# Tuning a minibinder against a polymerase nucleotidyl transferase domain

The target is a polymerase nucleotidyl transferase domain-containing protein from Thermoproteaceae, and the binder is a helical minibinder of 67 residues.

Target sequence: MVNYDYLIEDARRRQDVFRNLDRYLRIIKEVVKSIDPNAEVYLFGSVAENRYALSSDIDVLVITNVDPGIILERLWKAGIEPPFEIHVRTPDKLTYYERFSKLIKV

Starting design: DEQIRIIEALMAKVKDPEVKELIKKVLSQREKLTPEVLKKLFMTTENFLEGDISSEEARRKLEALLQ

The binder docks mainly through helices 1 and 3. Its Ile6, Ile7, Leu10 and Phe42 cover an aromatic patch formed by the target's Tyr96, Tyr97 and Phe100. Its acidic Glu46, Glu50 and Asp52 face the target's basic Arg89 and Lys93.

All structures and binding effects here are computed, not measured. Each trial modifies the baseline, the best design so far, and substitutions carry forward only when the variant is predicted to improve on it.

## Facing the target's Arg89 and Phe100

The first trial changes Asn47 to Asp in helix 3, likely giving a far poorer binder than the baseline. A hydrogen bond to the target's Arg89 becomes a salt bridge, while the binder's Glu46 loses its hydrogen bond to the target's Tyr97. The arginine already has acidic partners, so another may crowd negative charges together.

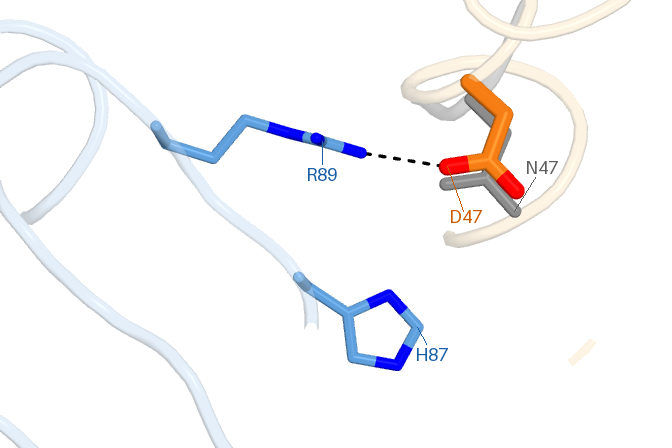
Asn47 to Asp beside His87 and Arg89, with the old side chain gray, the new one orange and target residues blue. Dashes in these pictures mark polar contacts in a single prediction; the text goes by what most predictions agree on, which may be fewer bonds.

For Ile7 to Phe in helix 1, computed binding is much weaker. Both side chains touch the target's Phe100, but the binder's Lys13 and Lys39 lose their links to the target's Tyr96 and Asp59, and like charges draw close. The bulkier ring may shift the binder's seating.

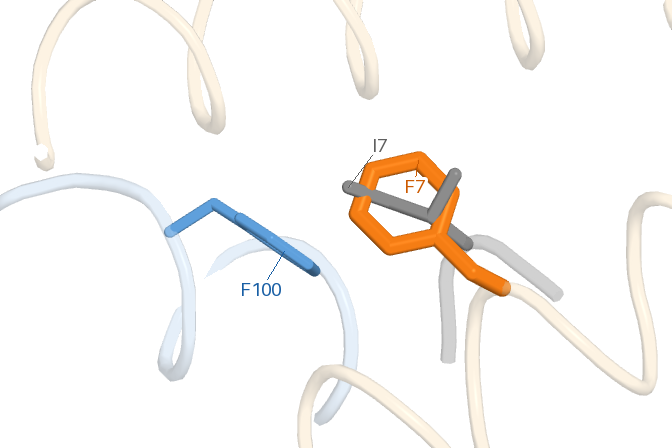
Ile7 to Phe near the target's Phe100, with the old binder superimposed on the new pose.

With Leu38 to Ile in helix 3 and Asp52 to Glu in a loop, the modelled interaction loses a great deal of strength. Ile38 meets the target's Phe100, which leucine only grazed, and Glu52 retains the salt bridge to the target's Arg89. These contacts do not explain the loss.

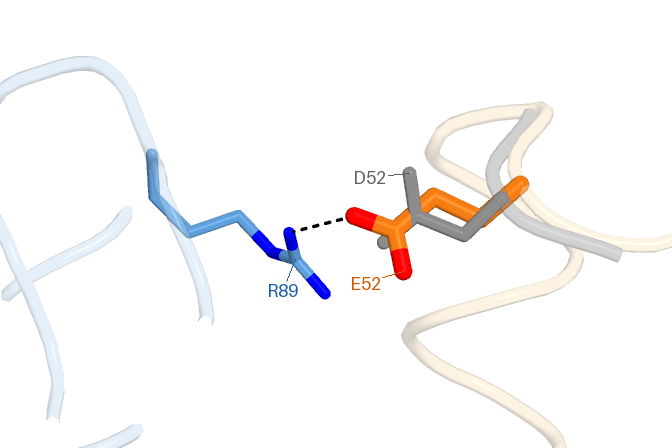
Asp52 to Glu beside the target's Arg89.

## Around the target's aromatic patch

The predicted affinity for Gln3 to Glu with Ile6 to Arg, both in helix 1, comes out far behind. The variant cannot be placed reliably on the target. Gln3 originally hydrogen-bonds to the target's Phe100 backbone, and Ile6 nestles against the target's Tyr96, Arg99 and Phe100. An arginine there plausibly disturbs nonpolar packing and repels Arg99.

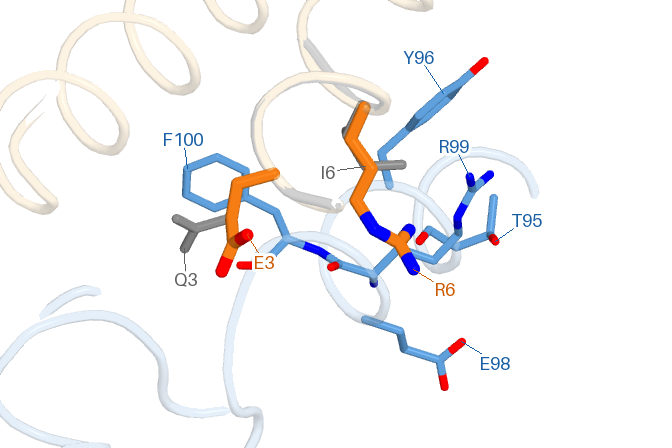
Gln3 to Glu and Ile6 to Arg near the target's Tyr96, Arg99 and Phe100, with the variant overlaid on the earlier pose.

Leu10 to Phe together with Glu50 to Arg likely makes a much poorer binder, with no dependable docking. Leu10 normally rests against the target's Tyr96, while Glu50 lies along the target's Arg89 and pairs with its Lys93. Charge reversal probably brings repulsion, though the larger ring may also contribute.

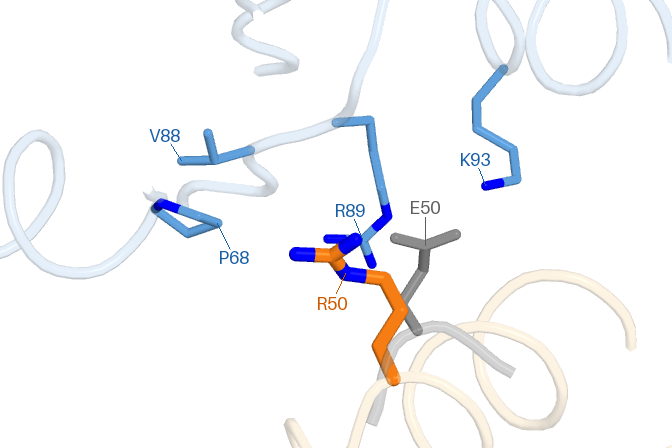
Glu50 to Arg near the target's Arg89 and Lys93.

Phe42 to Ile in helix 3 gives far weaker computed binding and leaves the pose uncertain. The original ring sits among the target's Tyr96, Tyr97 and Phe100. A shorter, branched side chain probably cannot fill that space.

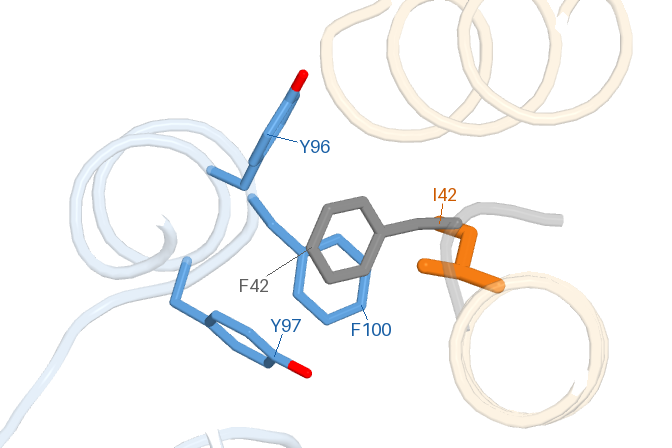
Phe42 to Ile among the target's Tyr96, Tyr97 and Phe100.

With Phe42 to Met and Asp52 to Trp, the predicted interaction weakens sharply, and no trustworthy pose emerges. The pair removes both the ring in the aromatic patch and a salt bridge to the target's Arg89, so either substitution could be responsible.

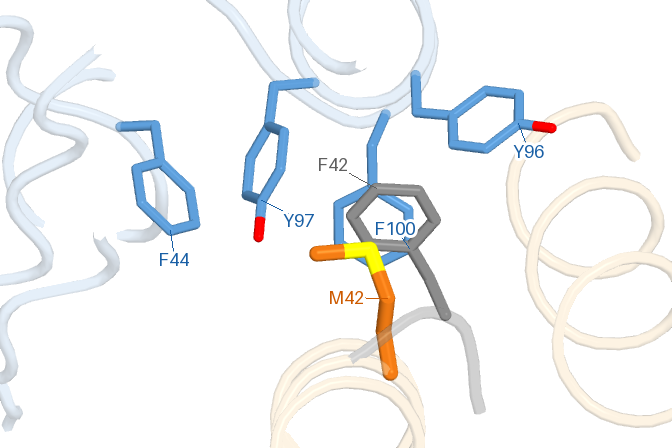
Phe42 to Met near the target's Phe44, Tyr96, Tyr97 and Phe100.

## The charged edges

The modelled affinity for Asp52 to Gln falls far behind the baseline. The salt bridge to the target's Arg89 becomes a neutral hydrogen bond, and the binder's Ile6 loses touch with the target's Tyr96. Charge likely matters here, although the earlier variant containing Glu52 suggests that reach might matter too.

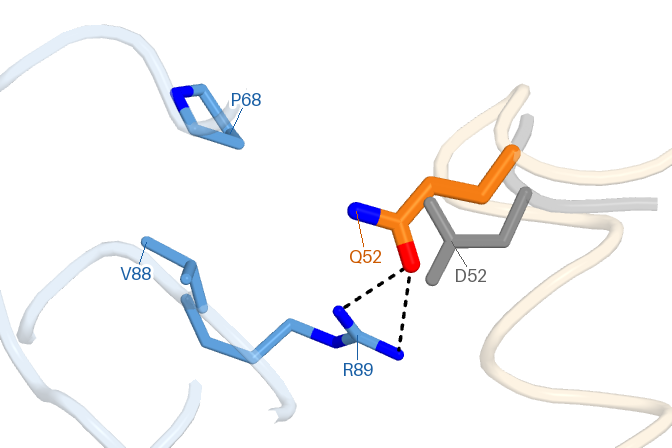
Asp52 to Gln near the target's Pro68, Val88 and Arg89.

Gln3 to Glu alone yields a binder likely on par with the baseline. Glu3 trades the backbone hydrogen bond for a salt bridge to the target's Arg99, but the binder's Glu2 loses its own bridge to that residue, so the effects may cancel. This points to Ile6 to Arg as the main problem in the earlier pair.

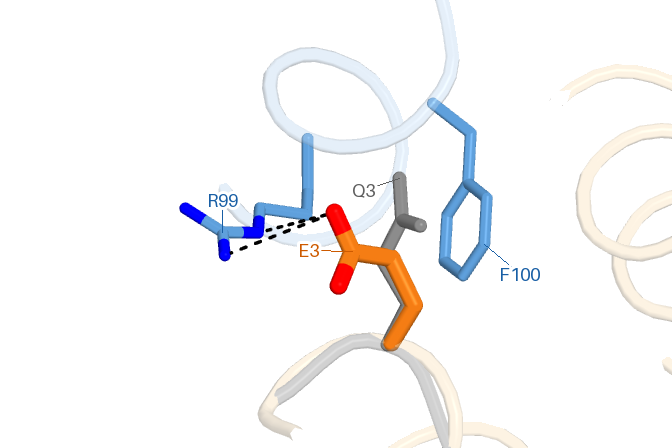
Gln3 to Glu beside the target's Arg99 and Phe100, with the old binder superimposed on the new pose.

For Glu2 to Tyr at the start of helix 1, computed binding is weaker. Tyrosine lies against the target's Arg99 but cannot replace the salt bridge, which may account for the decline. Polar contacts elsewhere also rearrange.

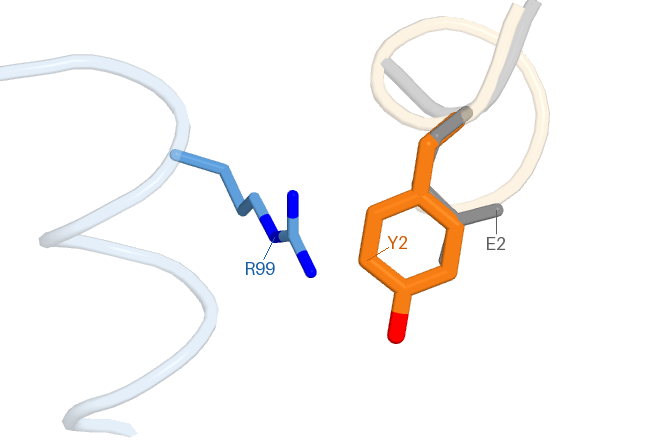
Glu2 to Tyr beside the target's Arg99, with the old binder superimposed on the new pose.

With Glu46 to Lys and Glu50 to Asn in helix 3, the predicted interaction loses much of its strength, and the docking becomes unreliable. The glutamates form salt bridges with the target's Arg89 and Lys93, respectively. Removing both and adding a positive charge probably turns attraction into repulsion.

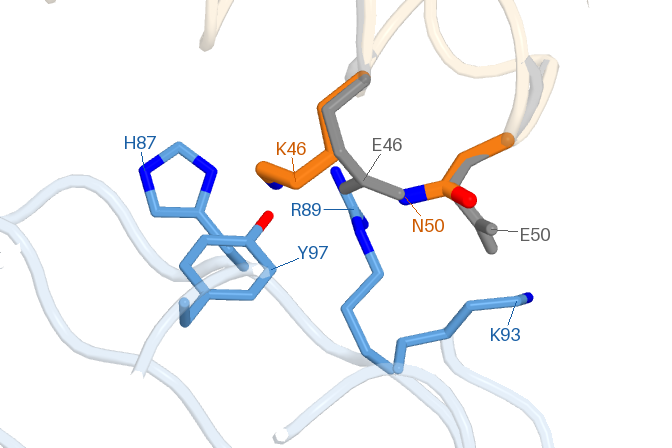
Glu46 to Lys and Glu50 to Asn near the target's Arg89, Lys93 and Tyr97, with the variant overlaid on the earlier pose.

## Across helices 3 and 1

The predicted affinity for Lys39 to Leu in helix 3 comes out ahead. Leucine gives up a salt bridge to the target's Asp59 and settles against the target's Phe100 and Ser101, while the binder's Leu38 also closes on Phe100. Covering this ring seems worth more than the ion pair. Leu39 joins the baseline.

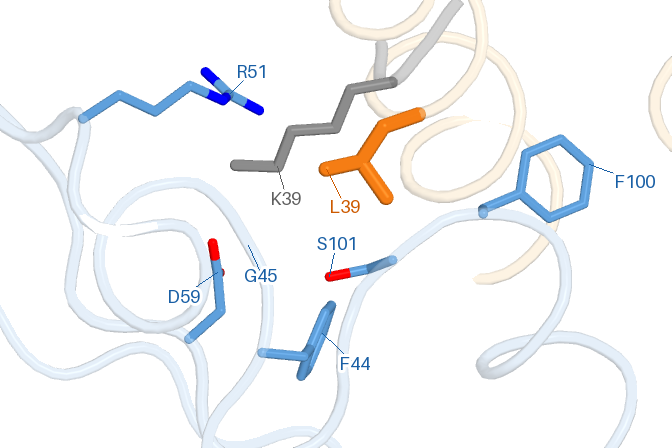
Lys39 to Leu near the target's Asp59, Phe100 and Ser101.

Gln3 to Val with Met43 to Val likely leaves the binder level with this new baseline. Val3 replaces a backbone hydrogen bond, now to the target's Arg99, with nonpolar contact there, and still touches the target's Phe100. Val43, like methionine, meets the target's Phe44. Both sites appear to accept a small hydrophobic residue, but neither substitution is kept.

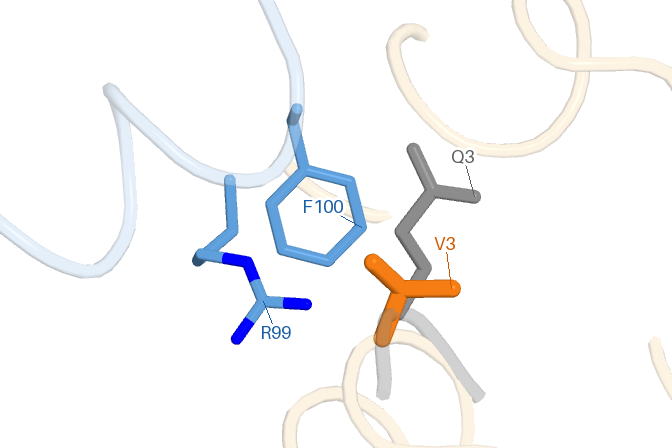
Gln3 to Val beside the target's Arg99 and Phe100.

For Glu46 to Pro with Glu50 to His, computed binding is far weaker and the pose is unresolved. Their salt bridges to the target's Arg89 and Lys93 are no longer possible, and proline may also distort helix 3.

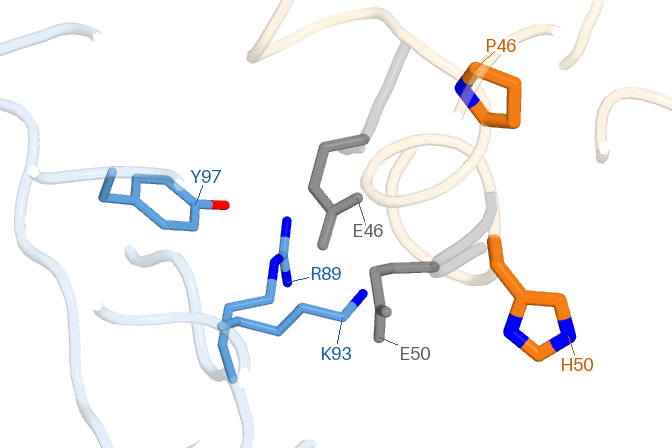
Glu46 to Pro and Glu50 to His near the target's Arg89, Lys93 and Tyr97, with the variant overlaid on the earlier pose.

With Leu10 to Phe alone, the modelled interaction loses strength. The ring touches the target's Tyr96 as leucine does, and the binder's Glu46 even regains contact with the target's Tyr97. The contacts offer no clear explanation.

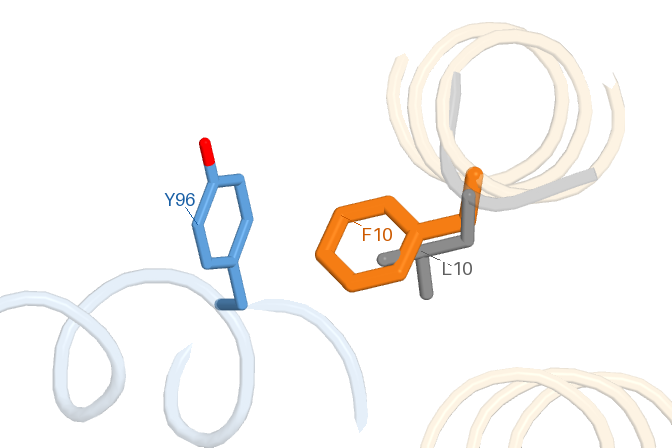
Leu10 to Phe beside the target's Tyr96.

The predicted affinity for Ile7 to Leu with Glu46 to Met comes out ahead. Leu7 maintains contact with the target's Phe100 without phenylalanine's bulk. Met46 gives up salt bridges to the target's Arg89 and Lys93 and lies along Lys93 instead. Contact with lysine's hydrocarbon stem, or less crowding among the binder's acids, may help, but neither substitution can be credited separately. Both enter the baseline.

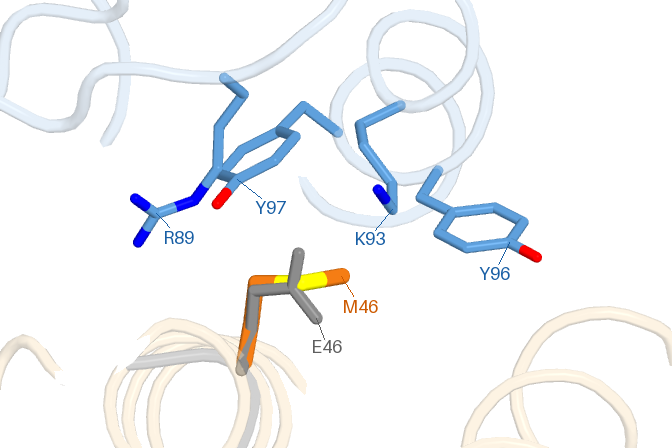
Glu46 to Met near the target's Arg89, Lys93, Tyr96 and Tyr97.

Met43 to Tyr in helix 3 likely makes a far poorer binder. The side chain leaves the target's Phe44 and meets its His87. Since methionine and valine both reach Phe44, the rigid, larger ring may not fit there.

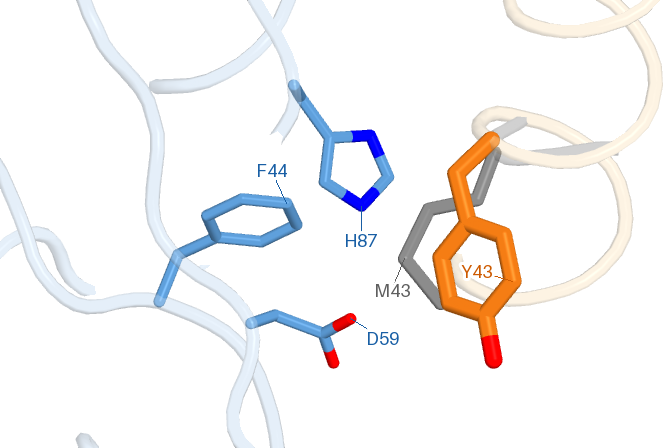
Met43 to Tyr near the target's Phe44, Asp59 and His87.

## The whole interface

The best design carries Ile7 to Leu, Lys39 to Leu and Glu46 to Met. It is predicted to bind better than the starting design, with a confidently modelled interface.

Final design: DEQIRILEALMAKVKDPEVKELIKKVLSQREKLTPEVLLKLFMTTMNFLEGDISSEEARRKLEALLQ

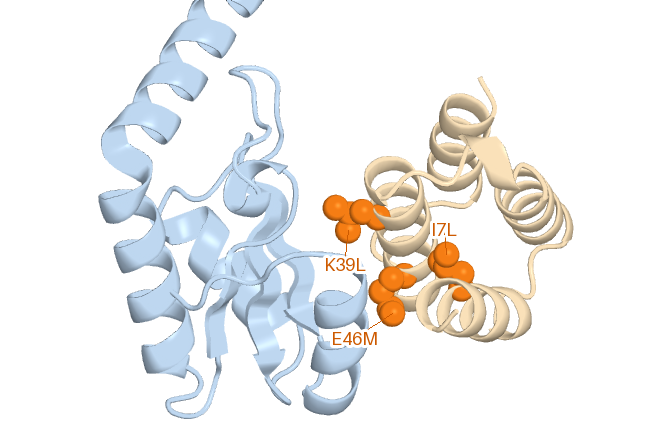
The final complex, with the target pale blue, the binder pale orange and side chains that differ from the start as orange spheres.

Against the target's aromatic patch, the predictions favor a binder with Phe42 surrounded by aliphatic side chains: Ile6 and leucines at 7, 10, 38 and 39. Position 43 suits methionine or valine against the target's Phe44, while position 3 tolerates several side chains.

At the edges, they favor the binder's Glu2 facing the target's Arg99, and Glu50, Asp52 and a neutral Asn47 around the target's Arg89 and Lys93. Position 46 can be nonpolar, at least as methionine alongside Leu7.

They disfavor aromatic rings at binder positions 2, 7, 10 and 43, replacing Phe42, adding an acid at 47 and neutralizing Asp52. Positive charges at 6, 46 and 50 also look best avoided, though these appear only in paired substitutions.